The target was a BlaI/MecI/CopY family transcriptional regulator from Actinomycetes, possibly a single domain of it, and the starting design was a 72-residue helical minibinder.

Target: MFGLGERESAIMDVLWTAERPMKVREVLDSLEGRRLAYTTVMTILDNLHRKEWVQRAMGGLAYRYVPAFSREEAAARALRQVLQASGDPDGALLYFAESATDRESELLRAALGKKQRRS

Starting design: MTRKQRLADAFQRLAIEMAKQALAKANDPDGERRASLLSRFDNALERFINNGGDDASAAEMIKLGKQFAALQ

In silico complex, binder last:
């Protein structure tokens, strides 16, 4: 999702849903249906930080992670990438809308609405 | 950052490096031992974090890191 691997996408979903800073243990415990090692989650969060998808701060002796941008901004970035790669951006949008899940459609509409509201 | 926070950051970076090295090894005859050492390192790291940077957990992580490095 959004140029991320599947594990990276799952971790971003956890962070966006929590709406609070999270430690590695908290992220690991929130990954439903997955059994990942503590170090695996730590490594993925480190990679996301290097890619500037998350920010982090040391609190106590552990880093706590937050998304660097909203779920809606990530959807907007992905849409811009698709449109830039497309020779027919209107057709691409129509195809996506016809094939998108309800959640994907909502994220896209929210991202486009935020773009229009910026001054 | 405090001295203990810098040490916690260093141990986190070491855990990540150990995990990367374990993944890079194909057909690893020591794979179960590497996985065991990394799991024990993770447990010690969590204790270090939760106990305010205790010397015992730091010493355990250093010992496990040396054992992991010796598996070359």
């Amino acid at each position: 999702m959004f140029g991320l691997g599947e594990r990276e996408s799952a971790i971003m979903d956890v962070l966006w849903t929590a709406e609070r800073p999270m430690k590695v243990r908290e992220v690991l415990d929130s990954l439903e249906g997955r059994r990942l090692a503590y170090t695996t989650v730590m490594t993925i969060l480190d990679n996301l930080h290097r890619k500037e998808w998350v920010q982090r701060a040391m609190g106590g002796l552990a880093y706590r992670y937050v998304p660097a941008f909203s779920r809606e901004e990530a959807a907007a970035r992905a849409l811009r990438q698709v449109l830039q790669a497309s020779g027919d951006p209107d057709g691409a949008l129509l195809y996506f809308a016809e094939s998108a899940t309800d959640r994907e459609s909502e994220l896209l509409r929210a991202a486009l609405g935020k773009k229009q509201r910026r001054s | 950052m405090t001295r203990k926070q810098r040490l916690a950051d260093a141990f986190q970076r070491l855990a990540i490096e150990m995990a990367k090295q374990a993944l890079a090894k194909a057909n690893d005859p020591d794979g179960e031992r590497r996985a065991s050492l990394l799991s024990r390192f993770d447990n010690a790291l969590e204790r270090f974090i939760n106990n305010g940077g205790d010397d015992a957990s730091a010493a355990e992580m250093i010992k496990l890191g040396k054992q992991f490095a010796a598996l070359q």

On the binder's first helix, Met1, Gln5, Ala8 and Asp9 lay along target Met58, Gly60, Leu61 and Tyr63, while Gln12, Ile16 and Ala19 continued onto the target helix bearing Thr39, Met42, Thr43 and Asp46. From the binder's second helix, Asp42, Leu45, Glu46, Phe48 and Ile49 met a surface running from target Arg25 and Tyr38 to Leu61 and Ala62.

All structures and binding effects were predicted from modelled interfaces, not measured. Each variant was built on and compared with the reference, the best design up to that point.

## Step 1: D42G

D42G gave a gain in predicted affinity. Binder Asp42, on the second helix, had rested against target Tyr38 and hydrogen-bonded to Thr39, including its backbone. Glycine only grazed these residues, but binder Leu38 now settled against Thr39. The closer fit, or relief from partly burying a charge, may have outweighed the lost bonds. The variant became the reference.

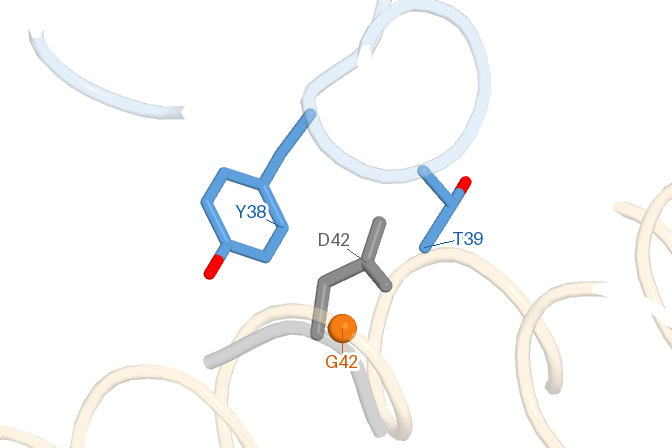
D42G beside target Tyr38 and Thr39, with the old side chain in gray, the new in orange and target residues in blue. Dashes in these pictures mark polar contacts in a single prediction; the description keeps to bonds found in a majority of the models.

## Step 2: A19N + E60R

With A19N + E60R, affinity probably rose above the reference. Binder Ala19, on the first helix, had only brushed target Thr39 and Thr43. Asparagine lay against Thr39 and hydrogen-bonded to both, as suits a small amide facing hydroxyl groups. Binder position 60, on the third helix, had no lasting target contact before or after. Asn19 was thus the likelier cause, though it was not tested alone. Both substitutions were carried forward.

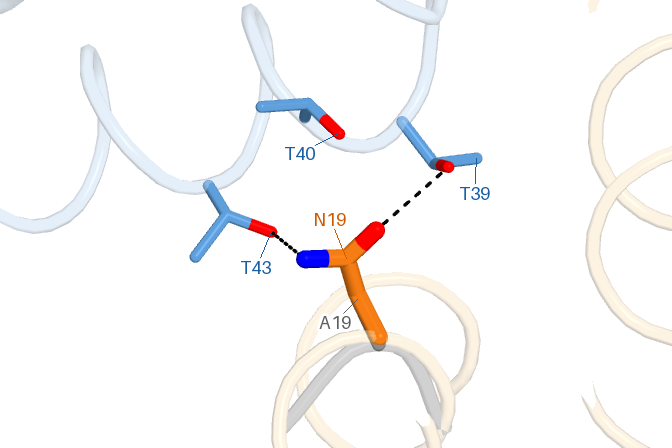
A19N with target Thr39, Thr40 and Thr43.

## Step 3: I49Q

The I49Q variant was predicted to bind about as strongly as the reference. Glutamine at this second-helix position kept the isoleucine's contacts with target Leu61 and Ala62 and added a hydrogen bond to Tyr38. Leu61 gained a contact with binder Gln5 but lost that with Phe48. These exchanges apparently balanced, and Ile49 stayed.

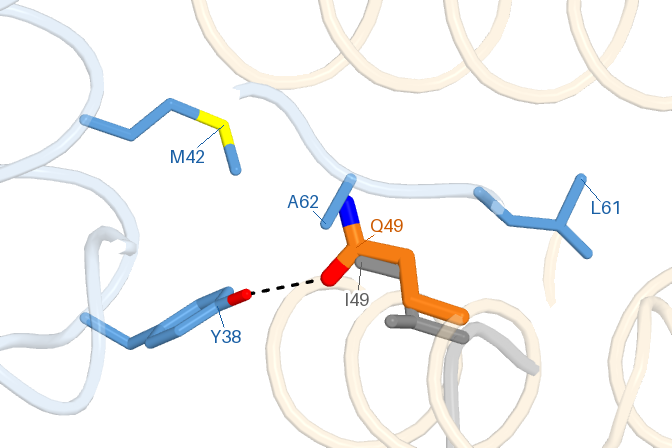
I49Q among target Tyr38, Met42, Leu61 and Ala62.

## Step 4: E46K

After E46K, predicted affinity was sharply reduced. Binder Glu46, on the second helix, had formed a salt bridge with target Arg25 and leaned on Tyr38. The variant could not be placed reliably on the target, plausibly because lysine turned attraction to Arg25 into repulsion. Glu46 was retained.

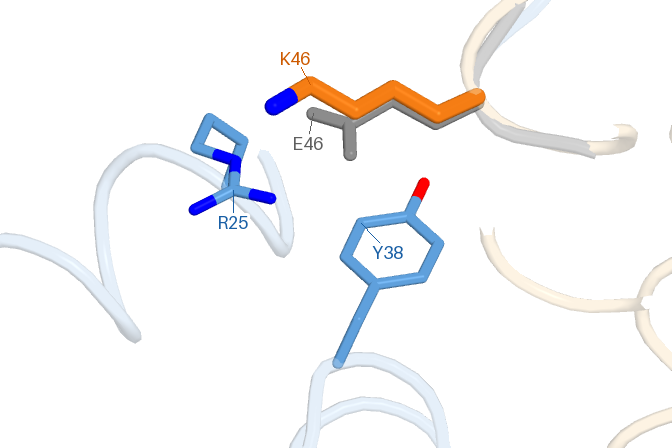
E46K near target Arg25 and Tyr38, with the variant laid onto the earlier design's pose.

## Step 5: K20R + I49Q

In a word, the prediction for K20R + I49Q was neutral. Binder Lys20, on the first helix, had touched target Thr43. Arginine instead formed a salt bridge with target Asp46 and a hydrogen bond to Asn47, but remained near the like-charged Arg50, which may have offset them. Binder Gln49 behaved much as before, bonding to target Tyr38 while binder Phe48 lost target Leu61. Neither substitution was kept.

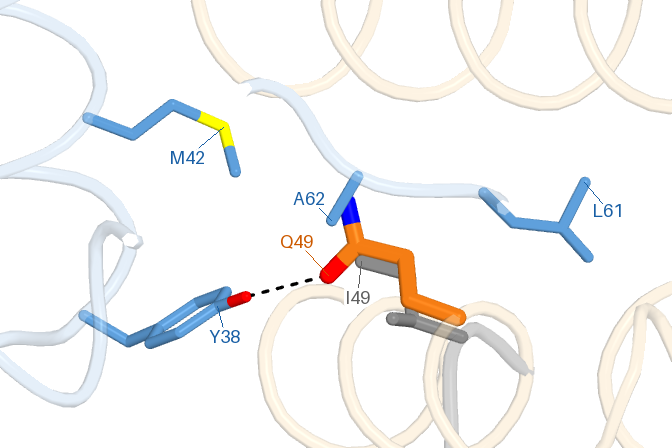
I49Q with target Tyr38, Met42, Leu61 and Ala62.

## Step 6: G65A

G65A left predicted affinity at parity. Neither residue at this position on the binder's third helix made a persistent target contact. Alanine generally favors a helix more than glycine does, but no benefit to binding showed, and the reference stood.

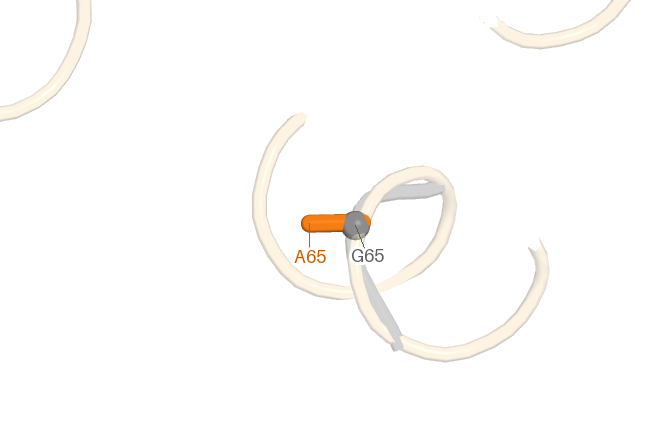
G65A, with no target residue close enough to be drawn.

## Step 7: N19Y + E46I

With N19Y + E46I, affinity probably sank far below the reference. No dependable binding arrangement emerged. Tyrosine put a bulky ring where binder Asn19 had bonded to target Thr39 and Thr43, and isoleucine removed the charge that paired with target Arg25. Either could have been responsible, and both were discarded.

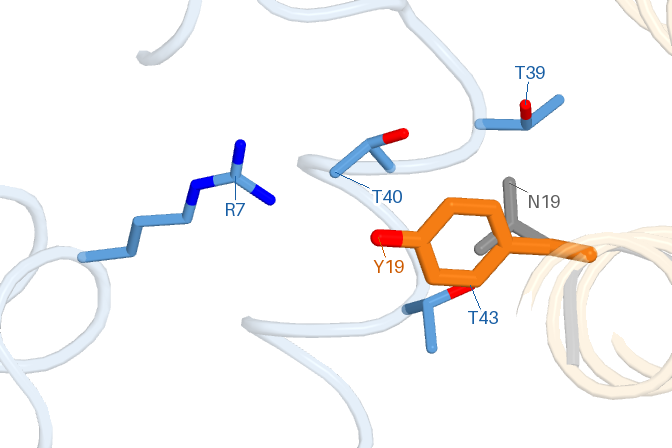
N19Y near target Arg7, Thr39, Thr40 and Thr43, with the variant laid onto the earlier design's pose.

## Step 8: F48W

The F48W variant was expected to bind about as well as the reference. Tryptophan, on the binder's second helix, lay against target Leu61 just as phenylalanine had, and binder Lys4 also came into contact with that leucine. The larger ring found no further partner, so Phe48 remained.

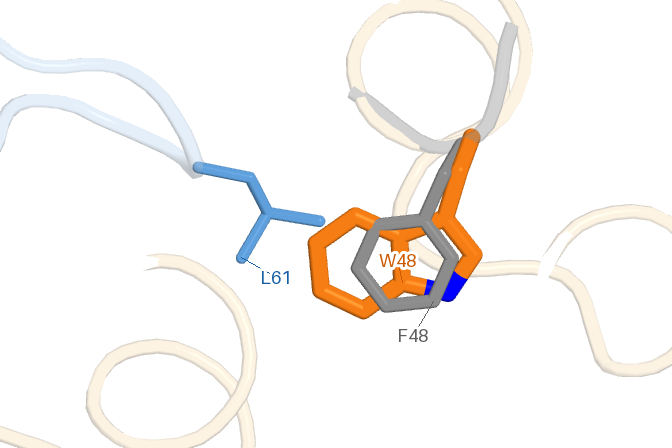
F48W beside target Leu61.

## Step 9: N19H

After N19H, computed affinity dropped steeply. The binder shifted on the target, and His19 held no stable contact in place of the asparagine's hydrogen bonds to target Thr39 and Thr43. Histidine can hydrogen-bond too, so the size and rigidity of its ring were the likely problem at a site that had accepted alanine and asparagine. Asn19 was kept.

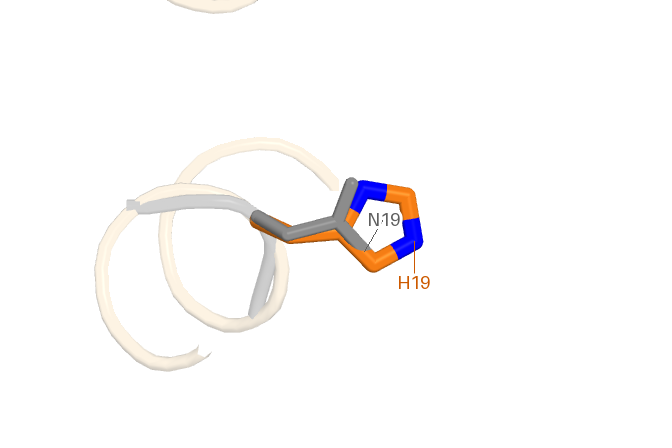
N19H, with the old binder laid onto the new pose and no target residue close enough to be drawn.

## Step 10: K4Y + D9Y

K4Y + D9Y was, by prediction, much worse. On the binder's first helix, Tyr4 pressed against target Leu61, which lysine had only skimmed. Tyr9 still touched target Tyr63 but lacked the aspartate's hydrogen bond to it. Binder Gln12 also lost its bond to target Tyr65, while binder Arg13 gained a salt bridge with target Asp46. Disrupted bonding to the target's tyrosines may explain the loss, but the substitutions were not separated. Both were dropped.

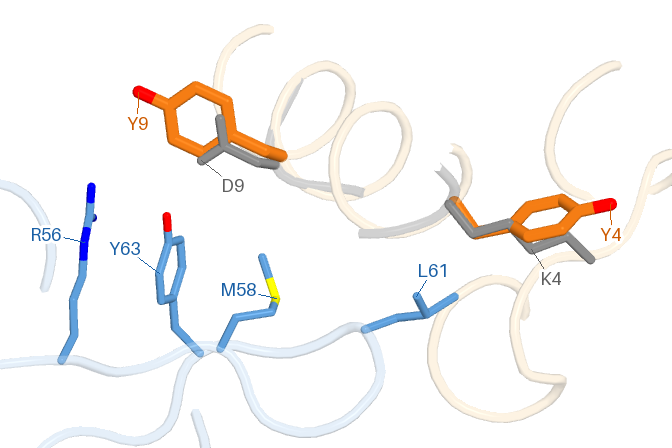
K4Y + D9Y with target Arg56, Met58, Leu61 and Tyr63.

## Step 11: L38F + E46V

L38F + E46V brought a large loss in predicted affinity. The variant had no trustworthy placement. Phenylalanine may have crowded target Thr39, where binder Leu38 had fitted, and valine could not form a salt bridge with target Arg25. The latter agreed with step 4, though the shares of the loss were unknown. The reference was unchanged.

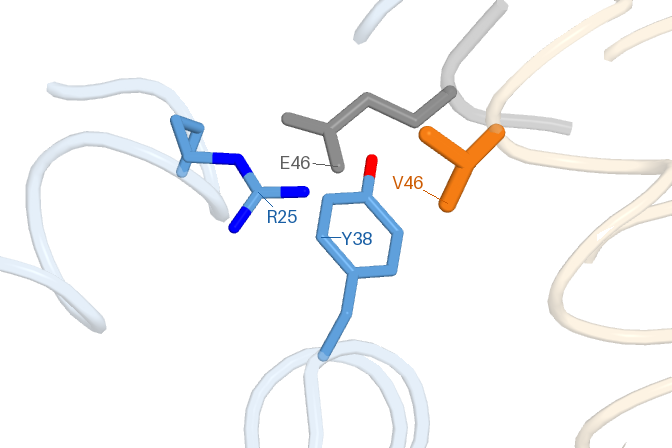
E46V near target Arg25 and Tyr38.

## Step 12: I16V

With I16V, affinity probably stayed level with the reference. Valine, on the binder's first helix, preserved the isoleucine's contacts with target Met42, Thr43 and Asp46, and binder Asn19 drew against Thr43. A slightly smaller branched hydrophobe seemed sufficient but offered no advantage, so Ile16 stayed.

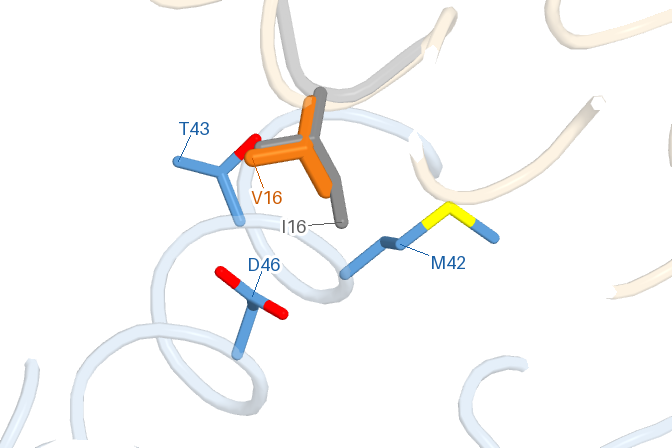
I16V against target Met42, Thr43 and Asp46.

## Step 13: E46D

The E46D variant was modelled as binding about as strongly as the reference. The shorter acid kept both the salt bridge with target Arg25 and the contact with Tyr38. Binder Leu45 gained a contact with that tyrosine, while binder Phe48 lost target Leu61. Set beside E46K, this suggested that charge mattered more than length. Glu46 remained.

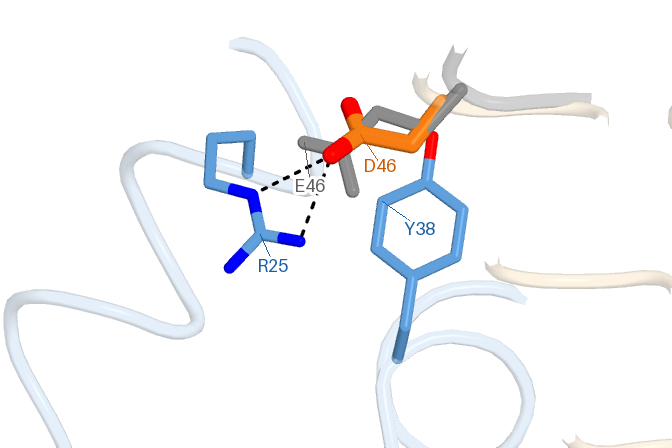
E46D with target Arg25 and Tyr38.

## Step 14: F48L

After F48L, predicted affinity was essentially unchanged. Binder Leu48 scarcely reached target Leu61, against which phenylalanine had rested. Since neither enlarging nor shrinking the side chain mattered much, this contact appeared to contribute little. The substitution was not adopted.

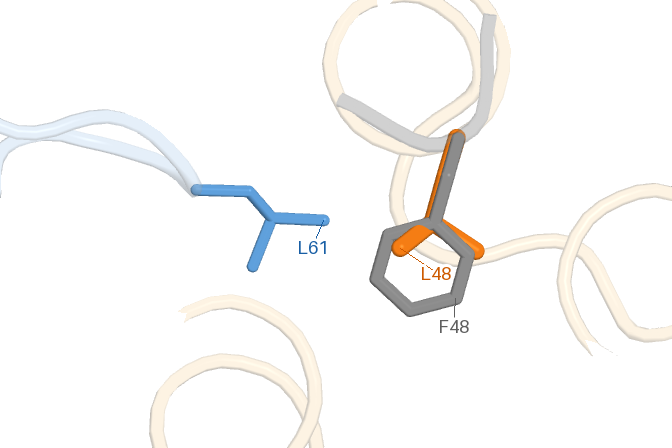
F48L beside target Leu61.

## Step 15: N19F + E46P

The forecast for N19F + E46P was far worse. No convincing complex was obtained. Phenylalanine offered bulk without hydrogen bonding to target Thr39 and Thr43, while proline removed the partner of target Arg25 and may have distorted the binder's second helix. Their effects could not be told apart, and neither was kept.

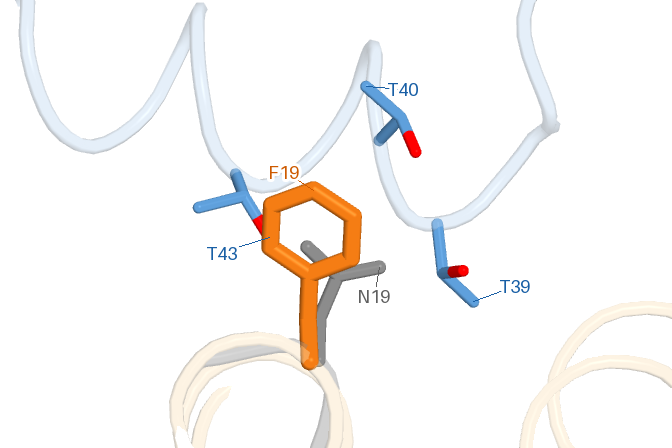
N19F near target Thr39, Thr40 and Thr43, with the variant laid onto the earlier design's pose.

## Step 16: A8S + F48L

A8S + F48L gave parity in predicted affinity. Serine, on the binder's first helix, kept the alanine's contact with target Leu61 and added a hydrogen bond to its backbone. Binder Leu48 again only grazed Leu61. As F48L alone had been neutral, the new bond seemed worth little, perhaps because it merely replaced one to water. The reference stood.

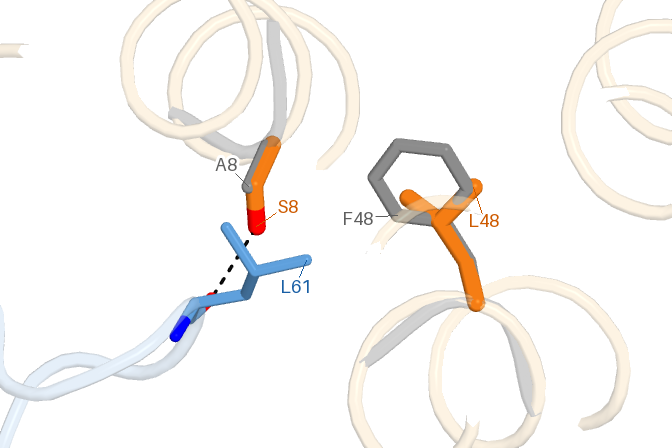
A8S + F48L around target Leu61.

## Step 17: Q5M + G52E

With Q5M + G52E, affinity probably remained close to the reference. Binder Met5 kept the glutamine's contact with target Met58, gave up its hydrogen bond to the Gly60 backbone and reached Leu61, apparently an even trade. Binder position 52, in a loop, hardly touched target Leu61 as either residue. Neither change was carried forward.

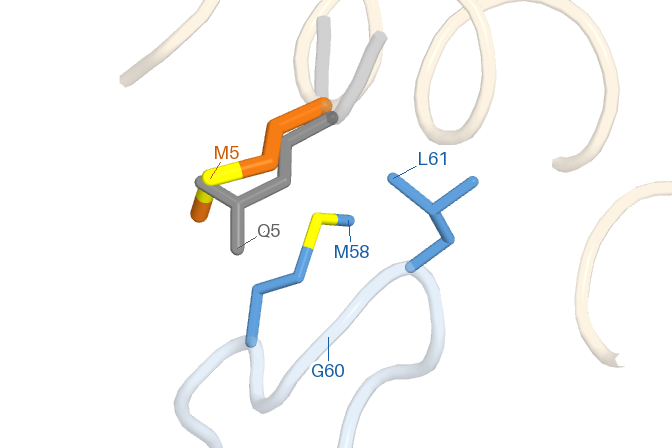
Q5M with target Met58, Gly60 and Leu61.

## Step 18: Q12D

The Q12D variant was predicted to bind far less strongly than the reference. Binder Gln12, midway along the first helix, had nestled against target Met42 and Tyr63 and hydrogen-bonded to Tyr65. Aspartate maintained no target contact, and the binder moved. It was probably too short to reach Tyr65, and its charge poorly suited to this partly nonpolar site. Gln12 was retained.

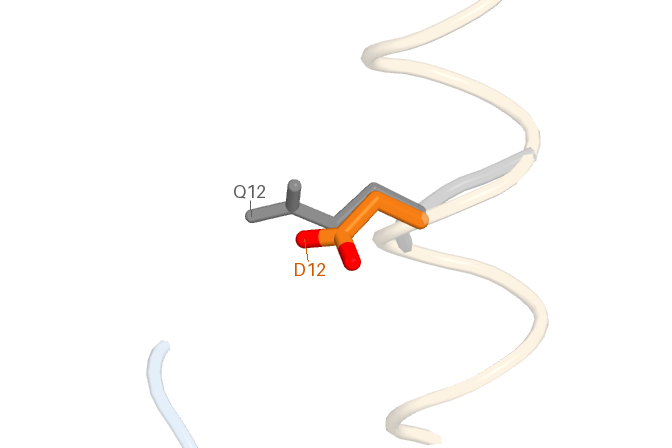
Q12D, with the old binder laid onto the new pose and no target residue close enough to be drawn.

## Step 19: I16Y + L38N

After I16Y + L38N, predicted affinity was reduced. Binder Tyr16 kept target Thr43 and Asp46 and hydrogen-bonded to Asn47 and Arg50, but left Met42, which binder Ala15 now touched. Binder Gln12 gained a bond to target Asp46, and binder Lys20 no longer sat near target Arg50. However, binder Asn38 made little contact with target Thr39, and binder Asn19 lost its hold on that threonine while leaning onto Thr43. The loosening around Thr39 may have outweighed the gains, though neither substitution was isolated. Both were set aside.

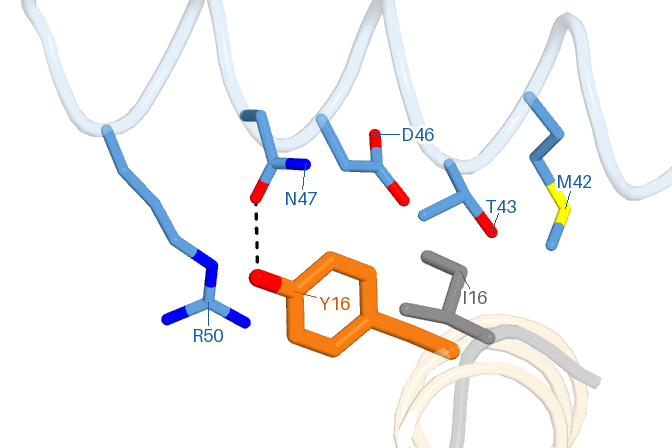
I16Y with target Met42, Thr43, Asp46, Asn47 and Arg50.

## The final design

The best design was the reference from step 2, carrying A19N + D42G + E60R. Its interface was modelled with confidence, and its predicted binding was far better than that of the starting design.

Final design: MTRKQRLADAFQRLAIEMNKQALAKANDPDGERRASLLSRFGNALERFINNGGDDASAARMIKLGKQFAALQ

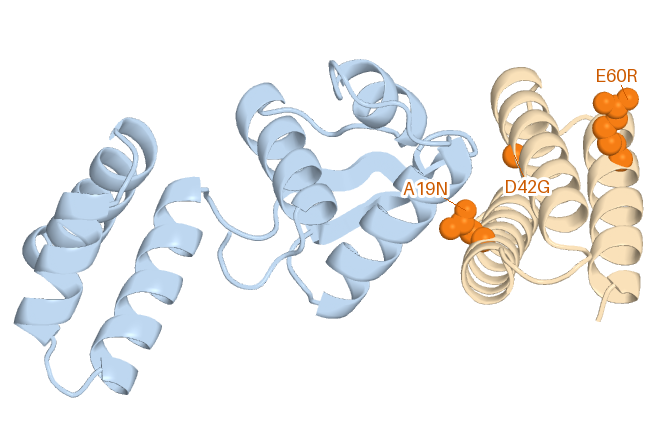
The whole final complex, with the target in pale blue, the binder in pale orange and side chains that differ from the start as orange spheres.

## What the target wanted

The predictions favored an acid at binder position 46, either glutamate or aspartate, facing target Arg25, and glutamine at binder position 12, reaching target Met42, Tyr63 and Tyr65. Around target Thr39 and Thr43 they favored a close fit, with asparagine at binder position 19, glycine over aspartate at 42, and leucine at 38. Isoleucine or valine at binder position 16 covered target Met42. Binder Asp9, bonded to target Tyr63, also seemed worth keeping, although it was changed only in a pair.

The edge around target Leu61 was permissive: the substitutions tried at binder positions 5, 8, 48 and 49 had little predicted effect, even when they added hydrogen bonds. The predictions argued against lysine at binder position 46, aspartate at 12 and histidine at 19. On the weaker evidence of paired substitutions, they also disfavored uncharged residues at 46, other rings at 19, and trading compact contacts at 16 and 38 for polar ones.